# Shaping a nanobody interface against an MqsA family antitoxin

The target was a bacterial type II toxin-antitoxin system antitoxin of the MqsA family: MSDTSQICPICGGKKTKGKTTLSADLGSGVVVVREVEATICSQCGEEWIDDATARKLEDIVNDARVRQLQVEVAAMK

The starting binder was a nanobody: QVQLQESGGGLVQAGGSLRLSCAASGTSDFNYYTGWYRQAPGKQREWVAGINSNGNTYYADFVKGRFTISRDNAKNTVFLQMNSLKPEDTAVYYCNRRSILYSDDDAPWGKGTQVTVSS

Computed backbone of the complex, before any changes:
């Protein structure tokens, strides 16, 4: 159940920590979040993001909605 | 969540080509990893190819060099170009996209699209 395993459950490849860039289309605007920490399988490319990171992303998106931003580029810190 | 629909399957002779489409509908907050999978009768579903959020592409060894995965963000569609098809490629092909949030369920598997390669 833990995502701390180095073995990808999808393809048996090696999972490594890395960073990715995610974008969200809100209809009224676009949010791009850079430097998102993720675990990425080097063989199949599957990505996993832990709950803490996901909550931060959700906060960024919700803030952009409330502020009615048309374009937001953020960096995860 | 995102709903996925596979299309483009059919009957083709060995050596032929098909292009599968995976169209997403509904609202999606983030651009997720999308994978293609296949399942032949009596076998377990197996991963075929994937494209991650950065646009990097990945292929299982048994299809490398013959299949190409791509994404058209304007149409919110992922494609699998299948060339040099073999009878062993006969299966139902599925696409699937995981939620970026662990707390959300992944999209359920669709009906898939049948690919039949005759010898």
């Amino acid at each position: 159940m833990s995502d701390t395993s180095q073995i990808c459950p999808i393809c048996g490849g090696k999972k490594t920590k890395g960073k990715t860039t995610l974008s969200a289309d809100l209809g009224s605007g676009v949010v791009v979040v850079r430097e998102v920490e993720a675990t990425i399988c080097s063989q199949c490319g599957e990505e996993w993001i832990d709950d803490a990171t996901a909550r931060k992303l959700e906060d960024i998106v919700n803030d952009a909605r409330v502020r009615q931003l048309q374009v937001e580029v953020a960096a995860m810190k | 969540q995102v709903q996925l629909q596979e299309s483009g399957g059919g009957l083709v002779q060995a050596g032929g080509s098909l292009r599968l489409s995976c169209a997403a509908s509904g609202t999606s907050d983030f651009n997720y990893y999308t994978g293609w999978y296949r399942q032949a009768p009596g076998k377990q579903r197996e991963w075929v190819a994937g494209i991650n959020s950065n646009g990097n592409t990945y292929y299982a060894d048994f299809v490398k060099g013959r299949f190409t995965i791509s994404r058209d963000n304007a149409k919110n569609t992922v494609f699998l170009q299948m060339n040099s098809l073999k009878p062993e490629d006969t299966a139902v092909y599925y696409c699937n996209r995981r939620s970026i949030l662990y707390s959300d369920d992944d999209a359920p598997w669709g009906k898939g699209t049948q690919v039949t390669v005759s010898s």

In the starting model, the nanobody's CDR1 loop lay against a largely nonpolar patch formed by target Leu22, Ala24, Val33, Leu57 and Val61. CDR2 met target Thr20, Thr21 and Glu47, CDR3 reached from target Glu46 to the following helix, and several binder rings gathered around target Cys44.

All structures and binding outcomes here were predicted, and none was measured. Numbering runs sequentially along each chain, without an antibody scheme, and residues are the binder's unless marked as the target's. Each step began from the parent sequence, the best design up to that point, which was replaced only when a variant improved on it.

## The surface around target Cys44

Step 1 changed Asp29 to Asn, Phe30 to Lys and Tyr33 to Val. Asp29 had only grazed the target, Phe30 had covered the nonpolar patch, and Tyr33 had lain along target Cys44 to Glu46, hydrogen bonding to the cysteine's backbone. The variant was a much poorer predicted binder and could not be placed reliably. A charge on the nonpolar patch and a lost ring at position 33 were both plausible causes.

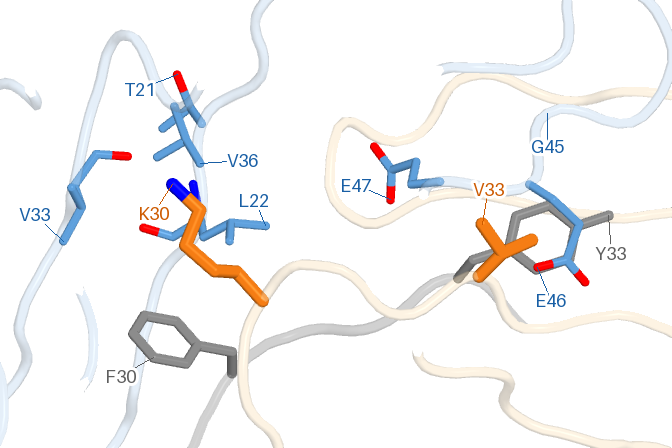
Phe30 to Lys and Tyr33 to Val, laid onto the parent's pose near target Leu22 and Glu46, with old side chains gray, new ones orange and target residues blue. In every panel, a dashed line is a polar contact in that particular model; only those that persist from model to model count as bonds in the text.

Step 2 combined Tyr33 to Leu, Ser53 to Val and Tyr102 to Arg. Besides the Tyr33 contacts, this involved hydrogen bonds from Ser53 to target Thr20 and Glu47, and the contact of Tyr102 with target Asp50. The set was predicted to weaken binding. No dependable pose emerged, perhaps because neither leucine nor valine could replace a hydrogen-bonding hydroxyl.

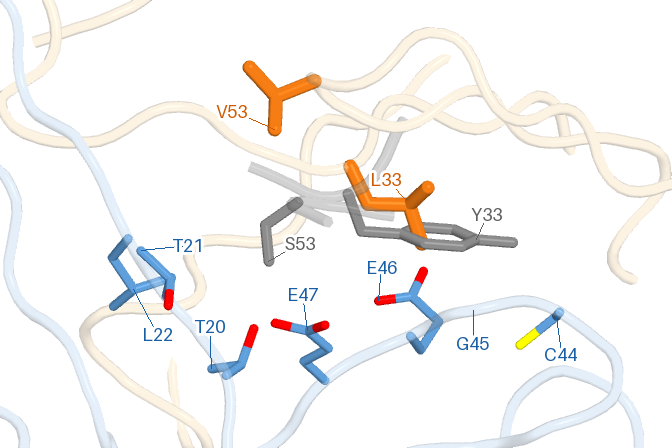
Tyr33 to Leu and Ser53 to Val, with target Thr20, Cys44 and Glu47.

In step 3, Tyr33 to Gln and Tyr58 to Leu replaced rings that had rested on target Cys44 and Gly45. Predicted binding weakened greatly, and the binder's position became uncertain. Glycine leaves its backbone exposed, a surface that flat rings probably covered better.

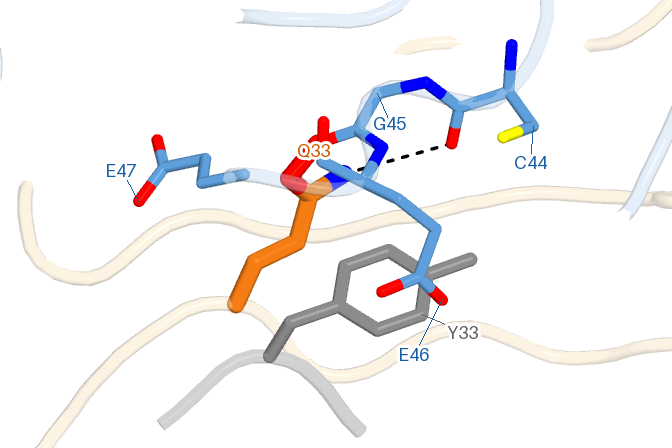
Tyr33 to Gln beside target Cys44 to Glu47.

Step 4 paired Asp29 to Gly, at the fringe of target Ser23 to Leu26, with Tyr33 to Asp, over target Cys44 to Glu46. The result was a poorer predicted binder with no settled placement. A short, acidic side chain may have both lost packing and repelled target Glu46.

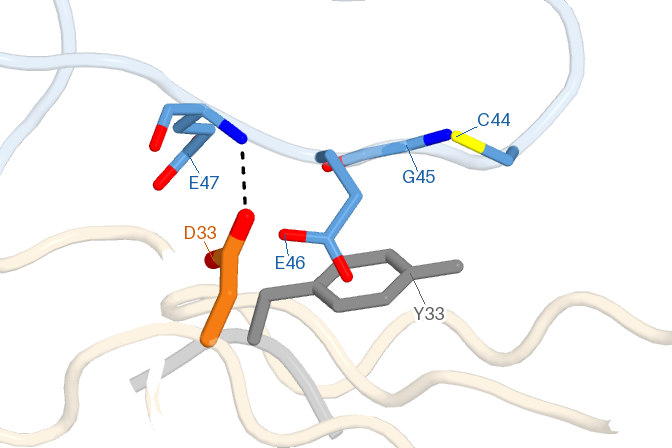
Tyr33 to Asp beside target Gly45 and Glu46.

## The CDR2 and CDR3 contacts

Step 5, still from the starting sequence, made Asn54 to Tyr, Tyr58 to Phe and Tyr102 to Pro. Asn54 had hydrogen bonded to target Thr20 and Thr21, Tyr58 had covered target Cys44 and Gly45, and Tyr102 had met target Asp50. This was a better predicted binder and became the parent sequence.

Tyr54 lay against both threonines and kept the bond to the target Thr21 backbone, Phe58 held its contacts without the hydroxyl, and Pro102 met target Trp48. Added packing may have outweighed the contacts that Asn52 and Ser53 lost with target Glu47, but no single substitution could be credited.

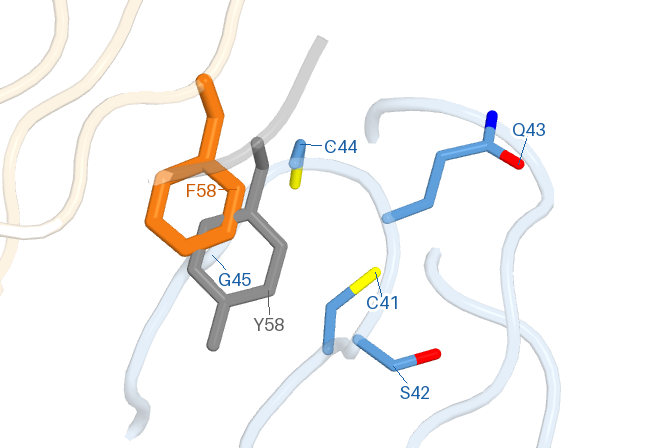
Tyr58 to Phe beside target Cys41 to Gly45.

Step 6 changed Ser53 to Asn and Arg98 to Glu. The serine had hydrogen bonded to target Thr20 and Thr21, and the arginine had leaned on target Glu46. The pair was predicted to weaken binding sharply. The complex could not be modelled with confidence, and repulsion between Glu98 and target Glu46 was a likely contributor.

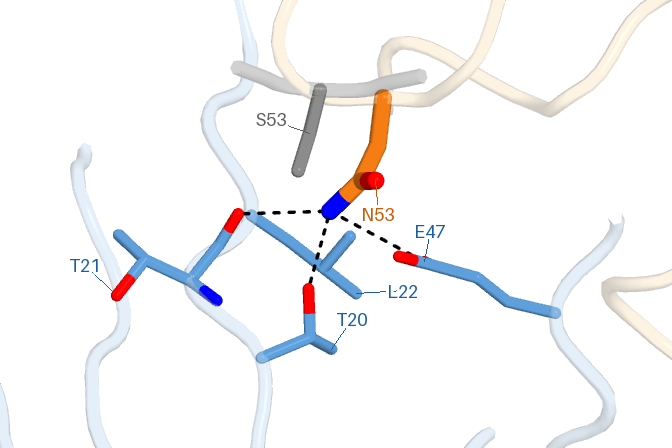
Ser53 to Asn near target Thr20, Thr21 and Glu47.

## CDR1 and the nonpolar patch

Step 7 introduced Phe30 to Glu on the nonpolar patch and Phe58 to His over target Cys44 and Gly45. A much poorer predicted binder resulted. The pose shifted, Glu30 found no lasting contact, and Asn31 lost its bonds to target Ser23. Since His58 stayed in contact, the cost of burying a carboxylate seemed the likelier cause.

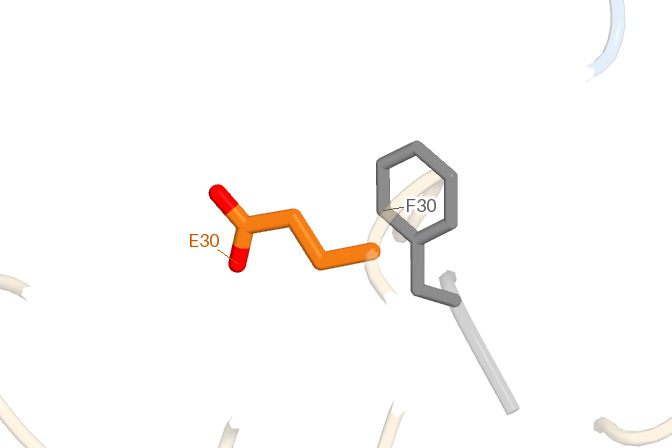
Phe30 to Glu, with the parent binder laid onto the variant's pose.

Step 8 made Asp29 to Glu, Phe30 to Pro and Pro102 to Val. Asp29 had been peripheral, Phe30 had occupied the patch, and Pro102 had touched target Trp48. Binding was predicted to weaken greatly, and no reliable pose was found. Proline at position 30 probably covered too little surface and may have distorted the loop.

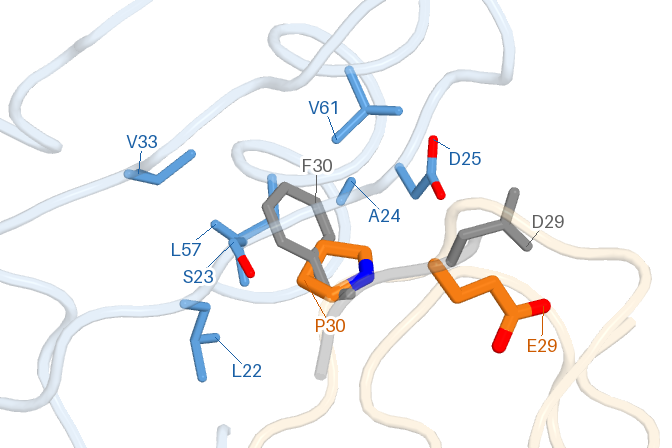
Phe30 to Pro and Asp29 to Glu, with target Leu22 to Asp25, Leu57 and Val61.

Step 9 changed Phe30 to Trp, again on the patch, and Asn31 to Phe, where the asparagine had bonded to target Ser23 through both backbone and side chain. The variant was a much better predicted binder, and both substitutions entered the parent sequence.

In a shifted pose, Phe31 took over most of the former Phe30 site, touching target Leu22, Ser23, Ala24, Leu57 and Val61. Trp30 lay against target Ala24, Leu26, Val61 and Arg65. Framework Tyr37 and Trp47 gained contacts while Tyr32 lost some. The adjacent rings probably buried enough nonpolar surface to repay the lost hydrogen bonds.

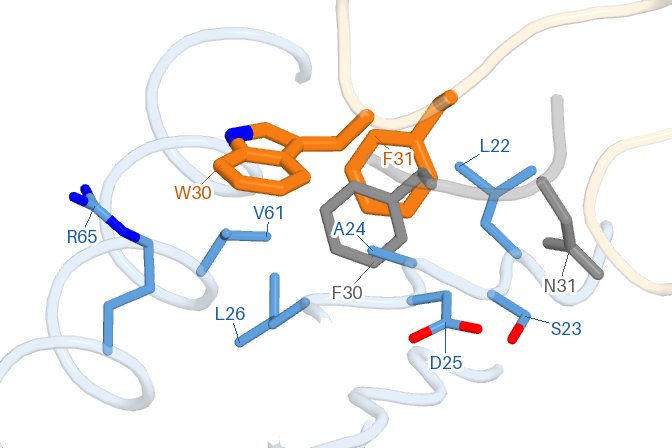
Phe30 to Trp and Asn31 to Phe, with target Leu22 to Leu26, Val61 and Arg65.

Step 10 restored two starting residues, with Phe31 to Asn on the patch and Phe58 to Tyr over target Cys44 and Gly45. This was predicted to weaken binding greatly. Asn31 regained its backbone bond to target Ser23, and Trp30 left target Leu26 for Leu22 and Ser23. Tyr58 kept the ring's contacts, which pointed to the loss of Phe31 as the main cost.

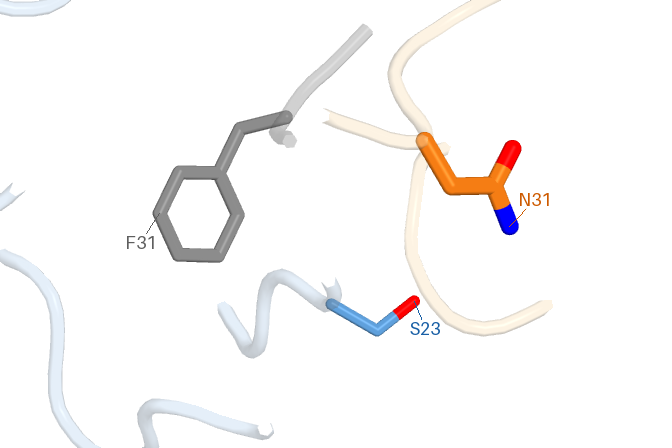
Phe31 to Asn near target Ser23, with the parent binder laid onto the variant's pose.

## Contacts along the target's strands

Step 11 combined Tyr54 to Leu, Phe58 to Leu and Leu101 to Phe. Tyr54 had touched target Thr21, Phe58 target Cys44 and Gly45, and Leu101 target Ala54. The variant was a poorer predicted binder. Leu54 kept its contact and Phe101 added target Ile49, Leu57 and Glu58, but Leu58 lost target Gly45. The extra CDR3 contacts apparently did not compensate for losses elsewhere.

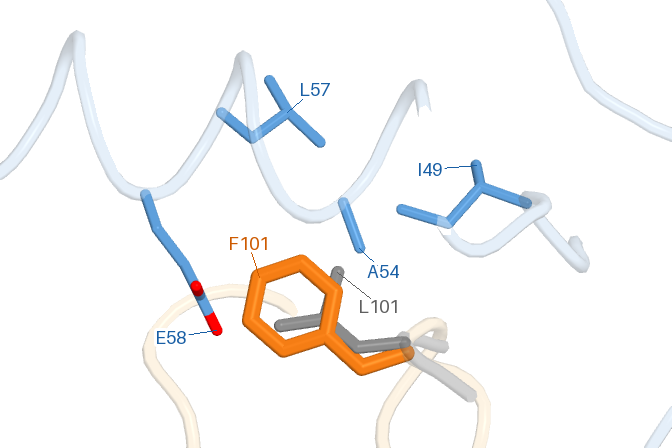
Leu101 to Phe among target Ile49, Ala54, Leu57 and Glu58.

Step 12 added one hydroxyl and removed another, through Phe31 to Tyr on the patch and Tyr33 to Phe at target Cys44. Predicted binding fell steeply. Tyr31 merely brushed target Ser23, while Phe33 kept its packing but lost the hydrogen bond. The patch may have excluded a polar ring tip, although either substitution could have been costly.

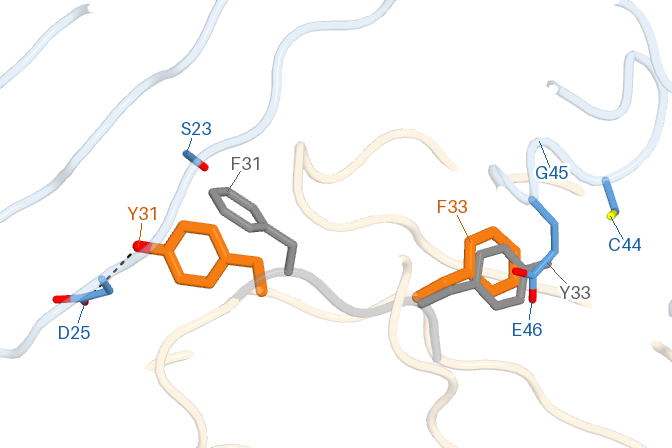
Phe31 to Tyr and Tyr33 to Phe near target Ser23 and Cys44, with the parent binder laid onto the variant's pose.

Step 13 made Tyr54 to Ala, beside target Thr21, and Arg98 to His. Arg98 had formed a salt bridge with target Glu46, bonded to the target Glu47 backbone and touched target Trp48. This gave a much poorer predicted binder. His98 retained only packing with target Glu46, and the alanine scarcely reached target Thr21. Histidine, shorter and mostly neutral, was probably a poor stand-in for arginine.

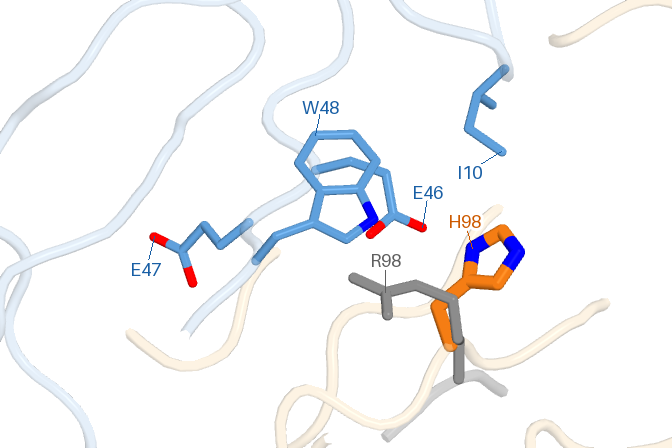
Arg98 to His with target Ile10 and Glu46 to Trp48.

In step 14, Tyr33 to Arg and Tyr54 to Arg replaced the rings at target Cys44 and Thr21, respectively. They were predicted to weaken binding greatly. Arg33 formed a salt bridge with target Glu46 and Arg54 with target Glu47, but position 33 left target Cys44 and Gly45, and Ile100 lost its backbone bond to target Ile49. Charged groups must shed water to pair, so the bridges may have returned little.

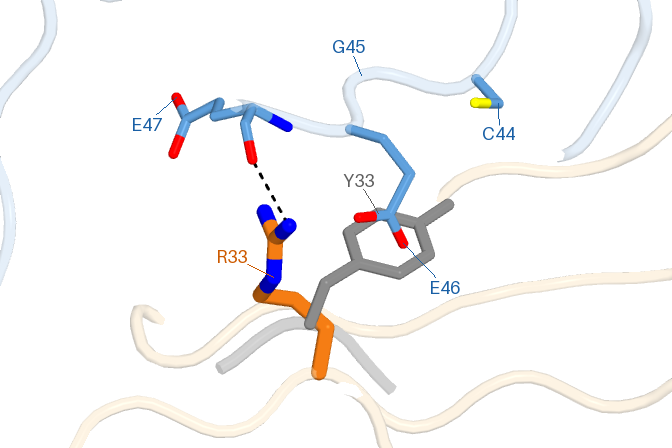
Tyr33 to Arg beside target Cys44 to Glu47.

Step 15 changed Asp29 to Ser and Asn52 to Gln. Asp29 had held no persistent contact, and Asn52 had only just reached target Glu47. The pair was predicted to strengthen binding and joined the parent sequence. Gln52 lay against target Glu47 and hydrogen bonded both to it and to the target Gly45 backbone, while Ser29 remained free. Glutamine's extra methylene probably supplied the reach, though its effect was not isolated.

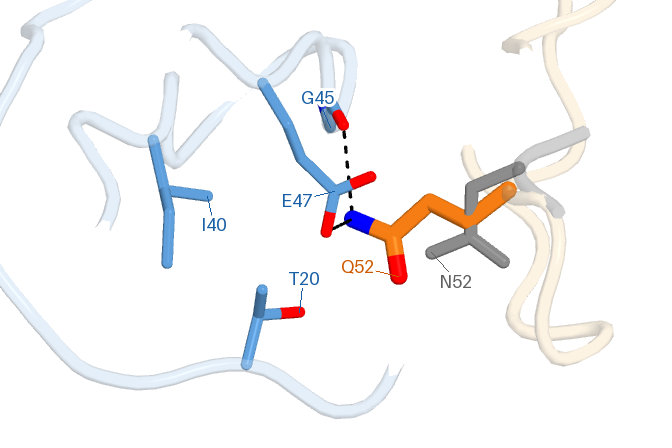
Asn52 to Gln with target Thr20, Ile40, Gly45 and Glu47.

## From the patch to the target's Cys44 loop

Step 16 made Phe31 to Asn on the patch and Phe58 to Arg over target Cys44 and Gly45. The variant was a much poorer predicted binder. Arg58 kept those contacts and bonded to the target Ser42 backbone, Asn31 bonded to target Ser23, and Trp30 left target Leu26 and Arg65. As in step 10, new hydrogen bonds seemed unable to replace a buried ring.

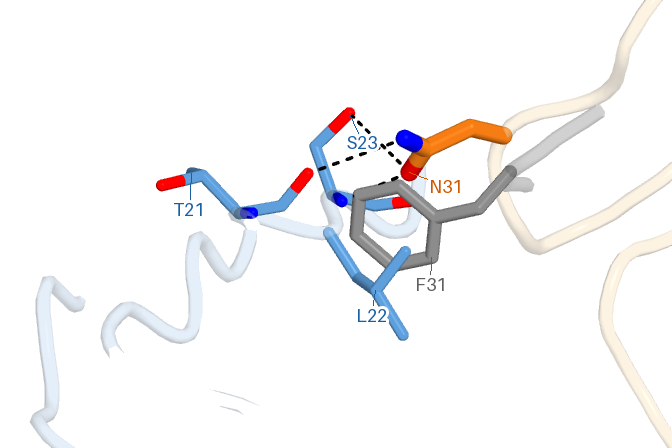
Phe31 to Asn near target Thr21 to Ser23, with the parent binder laid onto the variant's pose.

Step 17 combined Phe31 to Met, Ile100 to Val and Pro102 to His. Phe31 had filled the patch, Ile100 had touched target Leu22, Glu47 and Ile49, and Pro102 had met target Ile49 to Asp51 and Ala54. Predicted binding weakened sharply. Met31 and His102 made only glancing contact, and Val100 kept target Leu22 but lost the backbone bond to target Ile49. Shape apparently mattered as well as hydrophobicity.

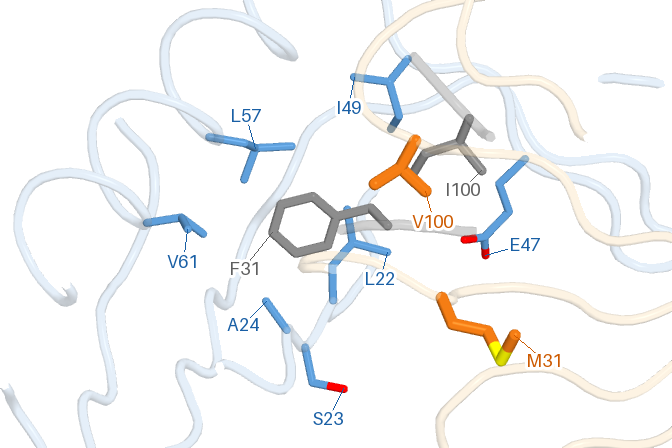
Ile100 to Val and Phe31 to Met, with target Leu22, Ile49, Leu57 and Val61.

Step 18 introduced Phe58 to Trp over target Cys44 and Gly45, and Leu101 to Val beside target Ala54. Predicted binding was essentially unchanged, so the parent sequence stood. Trp58 extended to target Ser42 and Gln43, and Val101 added target Ile49. A larger ring seemed tolerated, but the added contacts brought no evident gain.

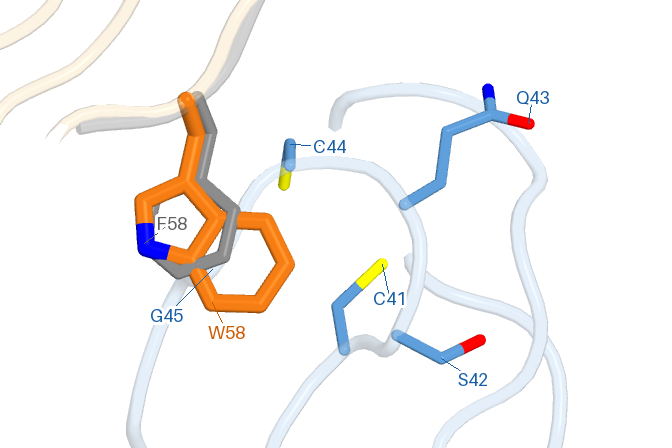
Phe58 to Trp beside target Cys41 to Gly45.

Step 19 changed Tyr54 to Met and Phe58 to Thr. The tyrosine had touched target Thr21 and Val32, and the phenylalanine target Cys44 and Gly45. This poorer predicted binder was not kept. Met54 added target Leu22 and Ser23, while Thr58 bonded to the target Cys44 backbone but left target Gly45. That loss, and the loss of the bond from Gln52 to target Glu47, may have outweighed the gains.

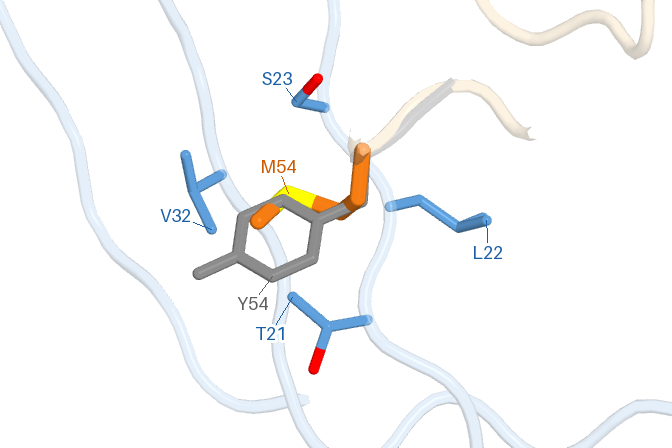
Tyr54 to Met with target Thr21 to Ser23 and Val32.

## The interface as a whole

The best design came from step 15 and was a much better predicted binder than the start. It carried Asp29 to Ser, Phe30 to Trp, Asn31 to Phe, Asn52 to Gln, Asn54 to Tyr, Tyr58 to Phe and Tyr102 to Pro, and its interface was modelled with confidence.

Its sequence was: QVQLQESGGGLVQAGGSLRLSCAASGTSSWFYYTGWYRQAPGKQREWVAGIQSYGNTFYADFVKGRFTISRDNAKNTVFLQMNSLKPEDTAVYYCNRRSILPSDDDAPWGKGTQVTVSS

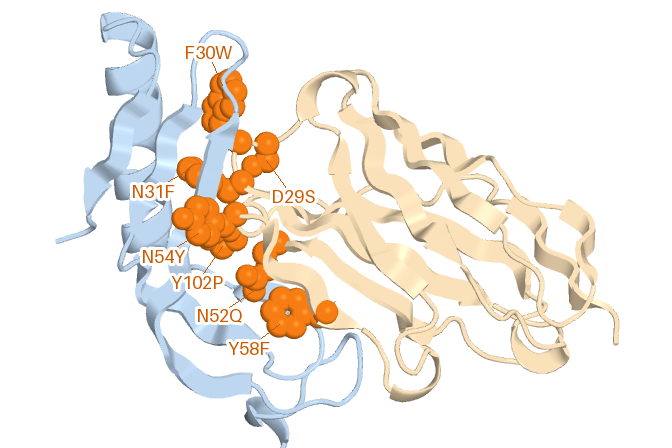
The final complex, with the target pale blue, the binder pale orange and side chains that differ from the start as orange spheres.

The predictions favored broad aromatic cover of the target's nonpolar patch, supplied by Trp30 and Phe31. Over target Cys44 and Gly45 they favored Tyr33, with its hydroxyl, and a ring such as Phe or Trp at position 58, alongside framework Trp47. Target Glu46 and Glu47 were best met by the long polar side chains of Arg98 and Gln52. Tyr54, Ile100 and Pro102 completed the packing. Because substitutions always came in groups, these individual preferences remained inferences.

The predictions disfavored charge or proline at position 30, polar or flexible replacements for Phe31, nonaromatic residues at position 58, and the loss of Tyr33 or Arg98. Above all, they favored keeping well-seated rings over trading them for extra hydrogen bonds or salt bridges.